# Designing a nanobody against an FeS cluster biogenesis domain-containing protein

Target, an FeS cluster biogenesis domain-containing protein: MIADNIIIMMCITDEATGIIQEMQKEMTPDLYLTLFSGGVGCGAPVIKLEMKPALEDDIIENISGFEIRIRPAIMKFLPDAEILVEDTFWGKKLKVKTVYGCR

Starting nanobody, numbered sequentially along the chain: DVQLVESGGGLVQPGGSLRLSCAASESSFRFYGIAWYRQGPGEQRELVAVITFLGDLKYADSVKGRFTISRDNAKNMVYLLMSNLRPEDTAVYYCNREGEEPWGQGTQVTVSS

The predicted pose of the binder on its target:
């Protein structure tokens, strides 16, 4: 098992794929689908997936057929992460579930 | 990157109409739910209307049938059309991304009988 290969261990649910496809219909050339830290919870970053401006040090990966930018600081929290949909008061939203924060 | 600016408030007679505007400085706002809130004198801020990313609408019971929320993503705008206004609609109105800080200055609506 390769301990430092974090890129290949993420998955995207079918429902989340649908939401991402809807986001891509909005045609926003300065914004990119990006994994980043949205804050800290339980001693670890809360990882989010949103449309953000590019940063020069972003890591660009293909995950389940989508080009996704990753802020380098959160790379180590992505192994075994899942991108899924959460039903909220504000509608259906993408959620990133990791194995490194709150259980 | 969460700057939303409210405008369109004013003084109106009961039964009148106003359209409030919420201008976003960033095109990223189109990927979020946007809501109008209001706060009357000495009251807590209360939710008035919501439009989600996918276009679902929600309204407080007190405004259903009188208020309409809409969005224009090409212009980075959200609107609140208020009809049949009542004195109890008097408040500072805020638009906001999903209840998150920071809040704008709001726009005053005064319905004077």
């Amino acid at each position: 098992m390769i301990a430092d290969n974090i890129i290949i261990m993420m998955c995207i649910t079918d429902e989340a794929t649908g939401i991402i496809q809807e986001m891509q219909k909005e045609m926003t050339p300065d914004l990119y689908l990006t994994l980043f830290s949205g804050g800290v919870g339980c001693g670890a970053p809360v990882i989010k997936l949103e449309m953000k401006p590019a940063l020069e040090d972003d890591i660009i990966e293909n995950i389940s057929g989508f080009e996704i930018r990753i802020r380098p600081a959160i790379m180590k929290f992505l192994p075994d992460a899942e991108i899924l949909v959460e039903d909220t008061f504000w509608g259906k939203k993408l959620k990133v579930k990791t194995v490194y924060g709150c259980r | 990157d969460v700057q939303l600016v409210e405008s369109g408030g004013g003084l109106v007679q009961p039964g009148g109409s106003l359209r409030l505007s919420c201008a976003a400085s960033e095109s990223s706002f189109r990927f979020y739910g946007i809501a109008w809130y209001r706060q009357g004198p000495g009251e807590q801020r209360e939710l008035v209307a919501v439009i989600t990313f996918l276009g679902d609408l929600k309204y407080a019971d007190s405004v259903k049938g009188r208020f309409t929320i809409s969005r224009d993503n090409a212009k980075n705008m959200v609107y609140l059309l208020m009809s049949n206004l009542r004195p109890e609609d008097t408040a500072v109105y805020y638009c906001n991304r999903e209840g998150e800080e920071p809040w704008g200055q709001g726009t005053q609506v005064t319905v004077s009988s």

All structures and binding effects described here are predicted by computation, not measured in a laboratory.

## The CDR loops

Q: What does G99V, which adds a branched side chain to the binder's CDR3, do to the starting design?

A: It is predicted to diminish binding sharply. Glycine only grazes target W90, whereas valine packs against it, so the contacts do not explain the loss. The loop may need glycine's backbone freedom. The starting design remains the reference, the best design so far, on which each new candidate is built.

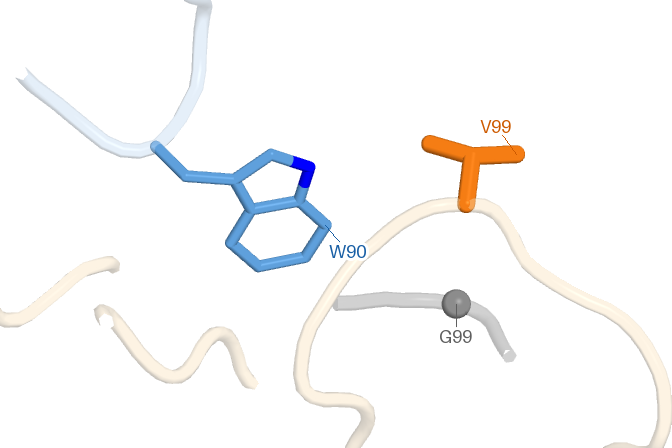
G99V beside target W90, with the old side chain in gray, the new one in orange and the target in blue. Only one of the repeated predictions is pictured each time, with dashes for its possible hydrogen bonds; only those that persist from model to model count as bonds in the text.

Q: How does S27Y in CDR1 fare together with L54I in CDR2?

A: The pair is strongly disfavored by the calculation. In the reference, binder S27 brushes target T28 and L31, and binder L54 rests against target E22. The candidate cannot be placed reliably on the target, so its contacts are unknown and neither mutation can be singled out.

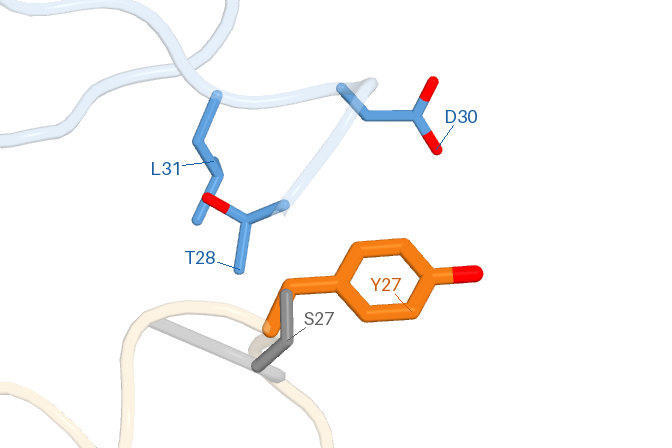
S27Y, overlaid on the reference pose, with target T28, D30 and L31.

Q: What happens when CDR1 takes both F29L and Y32H?

A: This candidate comes out behind in the prediction. Histidine still lies against target E50 but lacks tyrosine's hydrogen bond to it, while position 29 has no stable target contact either way. Elsewhere, binder F53 and L54 lose their packing on target E22, and binder A35 leaves target W90. Binder E100 gains a salt bridge to target K48 but also nears the like-charged E50.

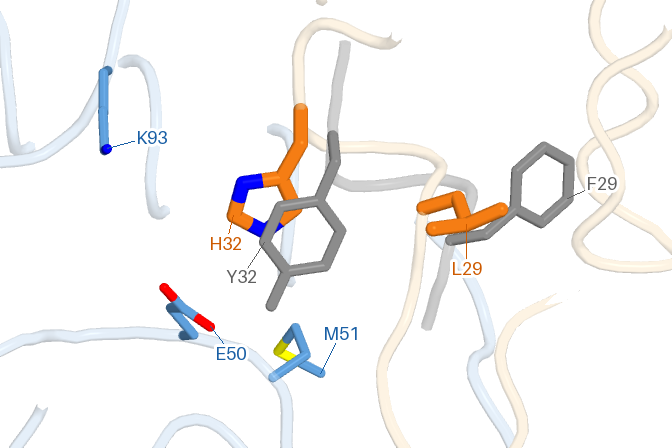
Y32H and F29L with target E50, M51 and K93.

Q: What about F31Y with Y32Q, also in CDR1?

A: The result is inferior by the score. Binder Y31 keeps phenylalanine's packing on target M23 and M51, and hydrogen-bonds to target T28 and the backbone of E26. However, binder Q32 lets go of target E50, and binder R30 stops packing on E26. The new bonds apparently fail to make up for what is lost.

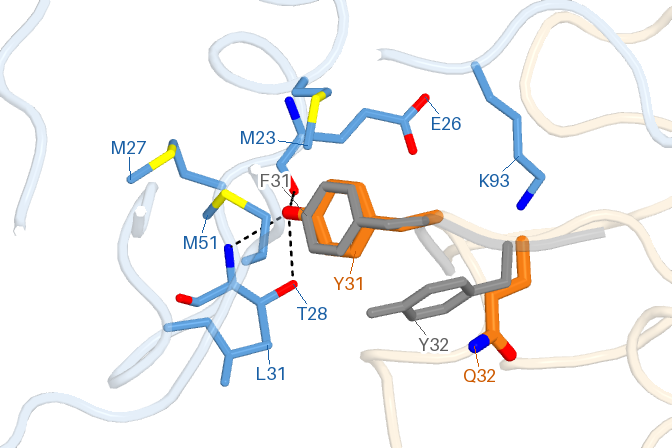
F31Y and Y32Q among target residues including M23, E26, T28 and M51.

Q: What is the effect of the CDR1 mutation F29I alone?

A: The candidate is predicted to bind far more weakly. Neither side chain holds a contact with the target. Nearby, binder R30 gains a hydrogen bond to target T28 and binder F31 loses its packing on target E26, which hardly accounts for so large a drop. An aromatic ring at 29 may support the loop's shape.

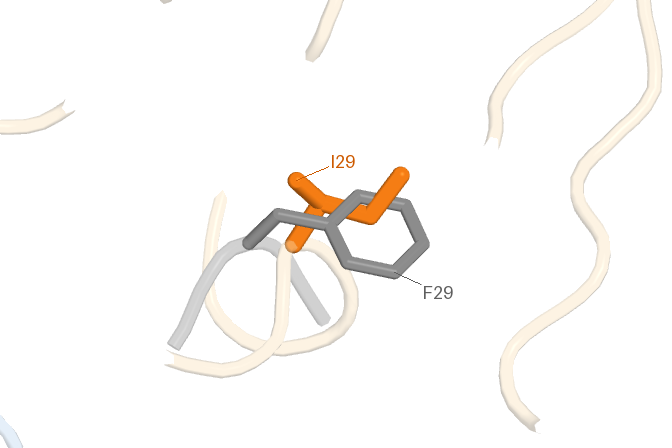
F29I, with no target residue near enough to draw.

## Around the target's F89–W90 loop

Q: How do T52V in CDR2 and the charge reversal E98R in CDR3 perform together?

A: They come out about level in the prediction, and the reference stands. Valine, similar in shape to threonine, preserves the packing on target W90 and G91. Arginine also stays against W90, but replaces a salt bridge to target K93 with a close approach of like charges. New contacts from binder S27 and S28 to target T28 and L31 may offset that cost.

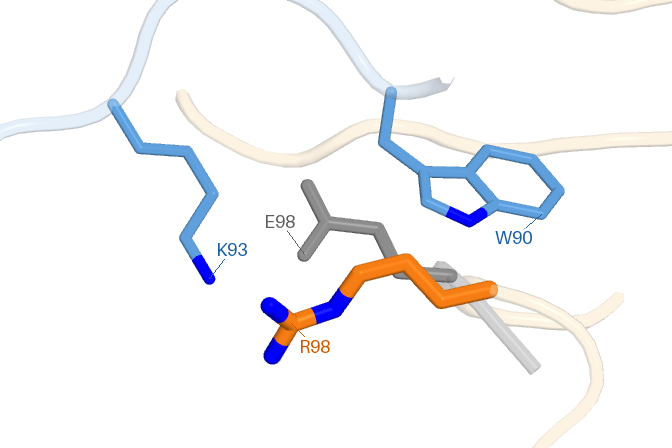
E98R with target W90 and K93.

Q: And if the same CDR2 position receives T52N?

A: The calculation disfavors it. Threonine's packing on target W90 and G91 gives way to glancing contact with those residues and K92, and binder V50 loses touch with target F89. The polar amide probably fits this spot less well than a compact, branched side chain.

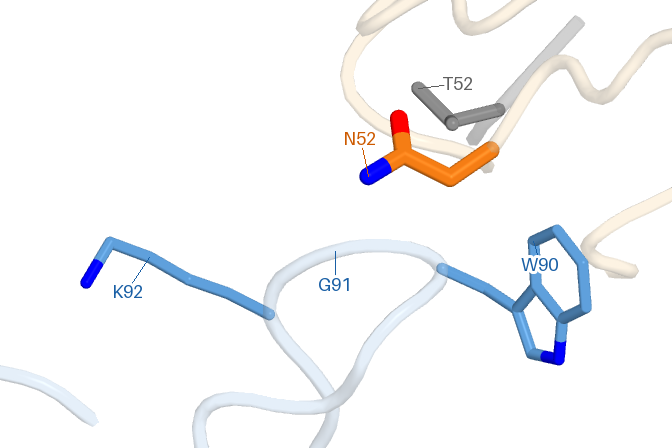
T52N beside target W90, G91 and K92.

Q: What follows from V50R, which puts a long, charged side chain in CDR2?

A: It is predicted to boost binding, and this candidate becomes the reference. Arginine retains valine's packing on target F89 and W90 and adds a hydrogen bond to the F89 backbone, while binder K58 loses its own bond there. Arginine plausibly suits the site because its hydrocarbon stem can lie against aromatic rings while its tip reaches a backbone carbonyl.

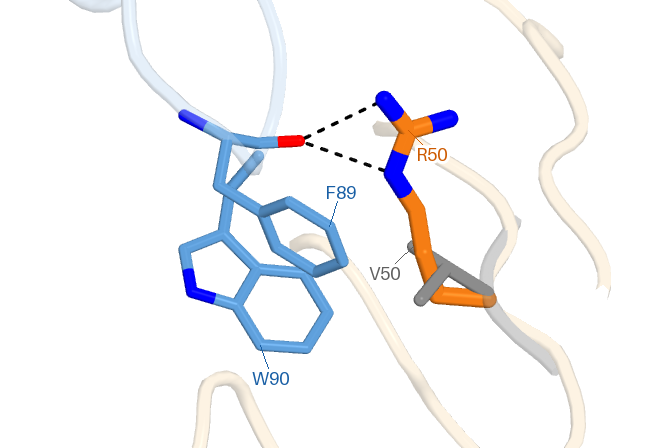
V50R with target F89 and W90.

Q: With arginine in place, how does Y32P in CDR1 plus R50M in CDR2 compare?

A: It comes out far behind in the prediction. The reference hydrogen-bonds to target E50 through binder Y32 and to the target F89 backbone through binder R50. Neither new side chain can donate such a bond, and proline also constrains the backbone. No dependable binding geometry emerges, so these remain only possible causes.

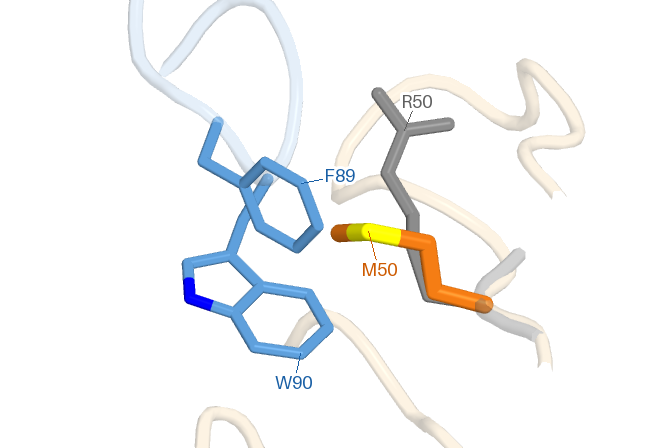
R50M, superimposed on the reference pose, with target F89 and W90.

## The target's acidic residues: E22, E26 and E50

Q: What comes of combining R30H in CDR1 with K58D in CDR2?

A: The combination is markedly inferior by the score. Binder R30 forms a salt bridge with target E26 and packs against E26 and T28, whereas histidine only skims them. Aspartate at 58 gives up lysine's packing on target F89, and binder Y32 stops packing on target E50. New hydrogen bonds from binder N73 to target E26 and from binder E98 to target W90 evidently do not compensate.

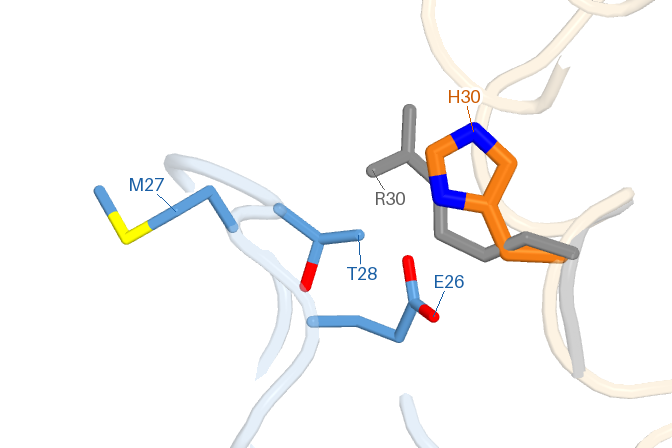
R30H near target E26, M27 and T28.

Q: What does R30S do on its own in CDR1?

A: Weaker binding is predicted. Short, neutral serine scarcely reaches target E26, so arginine's salt bridge and packing disappear, and binder Y32 again loses its packing on target E50. Both replacements at 30 suggest that reach and positive charge matter here.

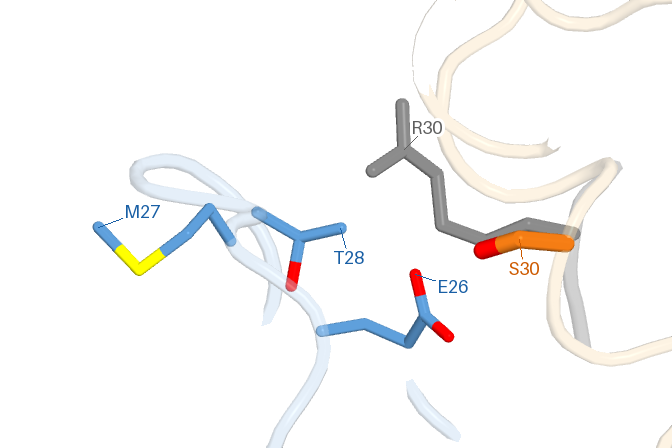
R30S with target E26, M27 and T28.

Q: How does the larger ring of L54Y fare in CDR2?

A: It is disfavored by the calculation. Leucine sits against E22 on the target's helix, while tyrosine makes only faint contact with target I19 and K92. A salt bridge appears between binder R97 and target E50, but the lost fit against the helix seems to matter more.

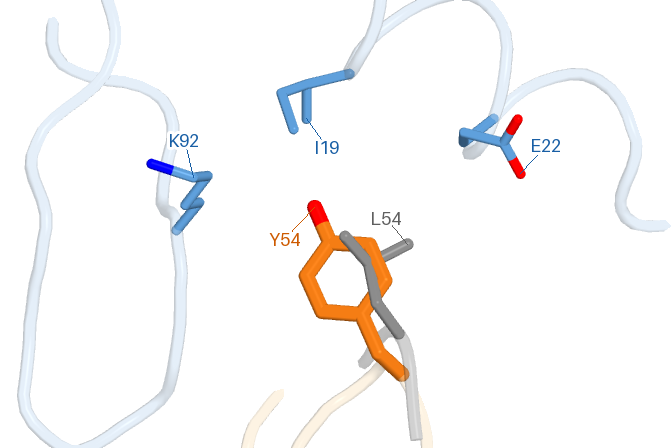
L54Y with target I19, E22 and K92.

Q: What if Y32E brings a negative charge into CDR1?

A: The mutation is predicted to diminish binding. Tyrosine packs against target E50 and hydrogen-bonds to it, whereas glutamate finds no lasting contact. A carboxylate cannot donate that bond and may be repelled by E50.

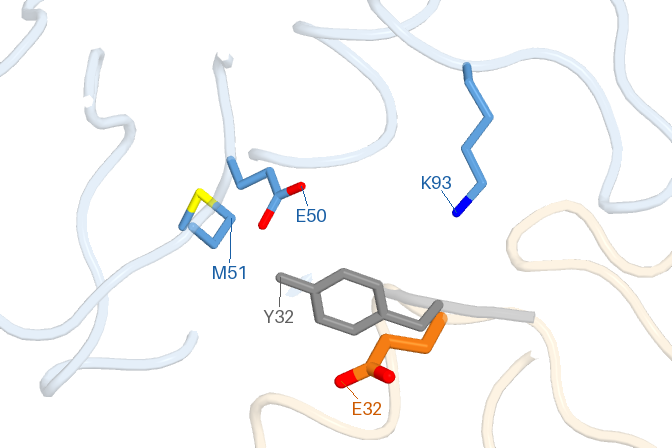
Y32E near target E50, M51 and K93.

Q: How does a small nonpolar residue at that position, Y32V, compare with the reference?

A: It falls far behind in the prediction. Valine also loses both the packing and the hydrogen bond to target E50, although binder R97 picks up a salt bridge there. Since a neutral residue suffers too, repulsion cannot be the whole explanation. The site seems to call for tyrosine's long ring and hydroxyl.

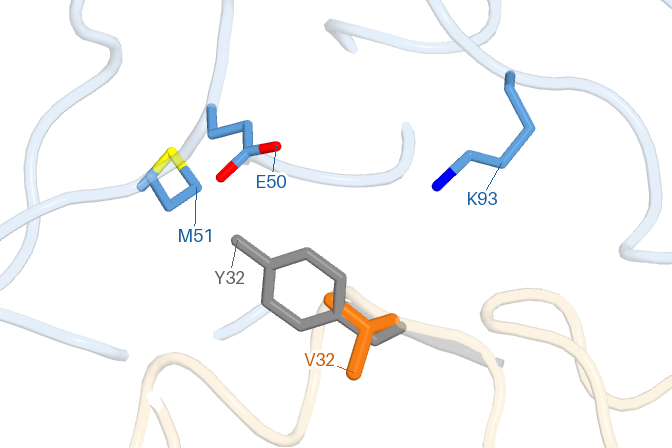
Y32V with target E50, M51 and K93.

## CDR1 and CDR2, from target W90 to the helix

Q: What does the extra methyl group of G33A do in CDR1?

A: It is favored by the calculation and joins V50R in the reference. Glycine barely reaches target W90, while alanine packs against it, and binder E98 gains a backbone hydrogen bond with the same tryptophan. The methyl probably fills a small gap and may also steady the loop.

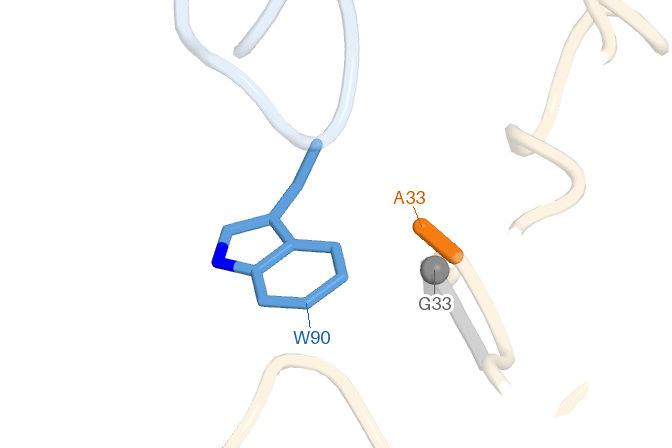
G33A beside target W90.

Q: What happens when F31W enlarges an aromatic ring in CDR1?

A: The candidate is predicted to bind more weakly. In the current reference, binder F31 lies against target M23, E26, L31 and M51. Tryptophan trades the E26 contact for target T28 and hydrogen-bonds to the M23 backbone, while binder R30 stops packing on E26. The candidate carrying F31Y shows that loss too, hinting that larger rings disturb the neighboring arginine.

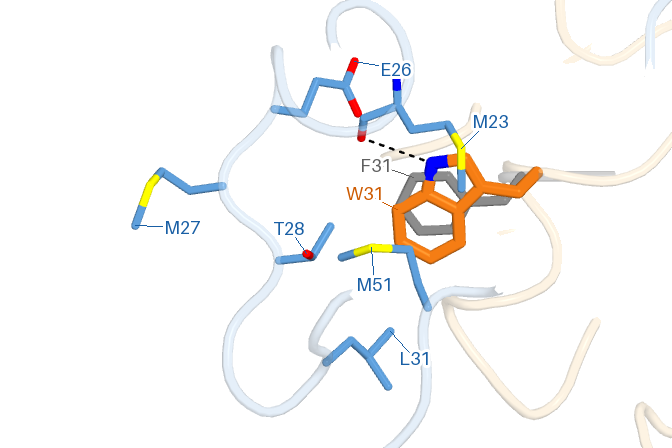
F31W among target residues including M23, E26, T28, L31 and M51.

Q: How do F29Y in CDR1 and G55R in CDR2 fare as a pair?

A: They come out ahead in the prediction, and both are kept. Tyrosine, like phenylalanine, has no stable target contact, and it preserves the aromatic ring. Where glycine had no steady partner, arginine lightly touches target E26 and may add electrostatic attraction. Binder S27 also gains a hydrogen bond to target T28, and binder S28 packs against target L31. Neither mutation is tested alone, so the credit cannot be assigned.

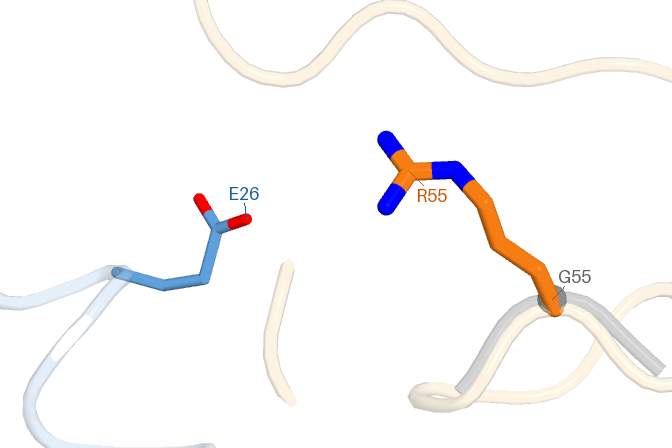
G55R with target E26.

## The whole interface

The best design overall carries F29Y, G33A, V50R and G55R. It is far superior to the start by the score, and its interface is predicted with confidence.

Final nanobody: DVQLVESGGGLVQPGGSLRLSCAASESSYRFYAIAWYRQGPGEQRELVARITFLRDLKYADSVKGRFTISRDNAKNMVYLLMSNLRPEDTAVYYCNREGEEPWGQGTQVTVSS

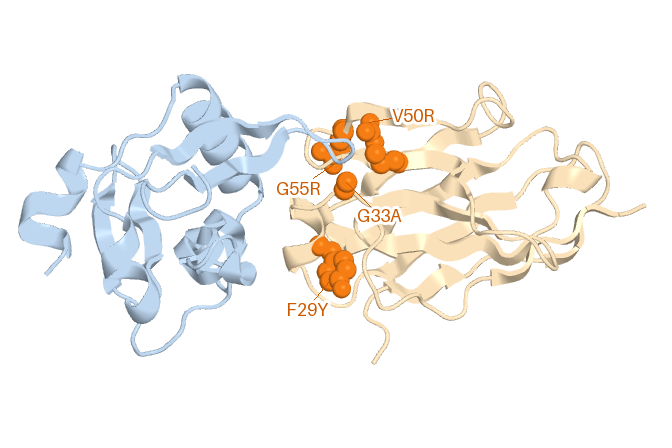
The final complex, with the target in pale blue, the binder in pale orange and side chains that differ from the start as orange spheres.

Around target F89 and W90, the predictions favor close packing backed by polar bonds. Binder A33, A35, T52 and E98 surround W90, binder L47 and K58 meet F89, and R50 spans both. Alanine at 33 and arginine at 50 each help as single mutations, and position 52 appears to prefer a compact, branched side chain. The salt bridge from binder E98 to target K93 may be dispensable, though the evidence comes from a paired change.

Along the target's helix and at its E50 and M51, the predictions favor a binder with arginine at 30 for target E26, phenylalanine at 31 for the methionines, and tyrosine at 32 for E50. Binder F53 and L54 supply nonpolar packing against the helix.

The predictions argue against shortening binder R30, replacing Y32, or enlarging F31 or L54, even when a new hydrogen bond or salt bridge appears. They also favor keeping an aromatic ring at 29 and glycine at 99, positions that hardly touch the target but may shape the loops that do.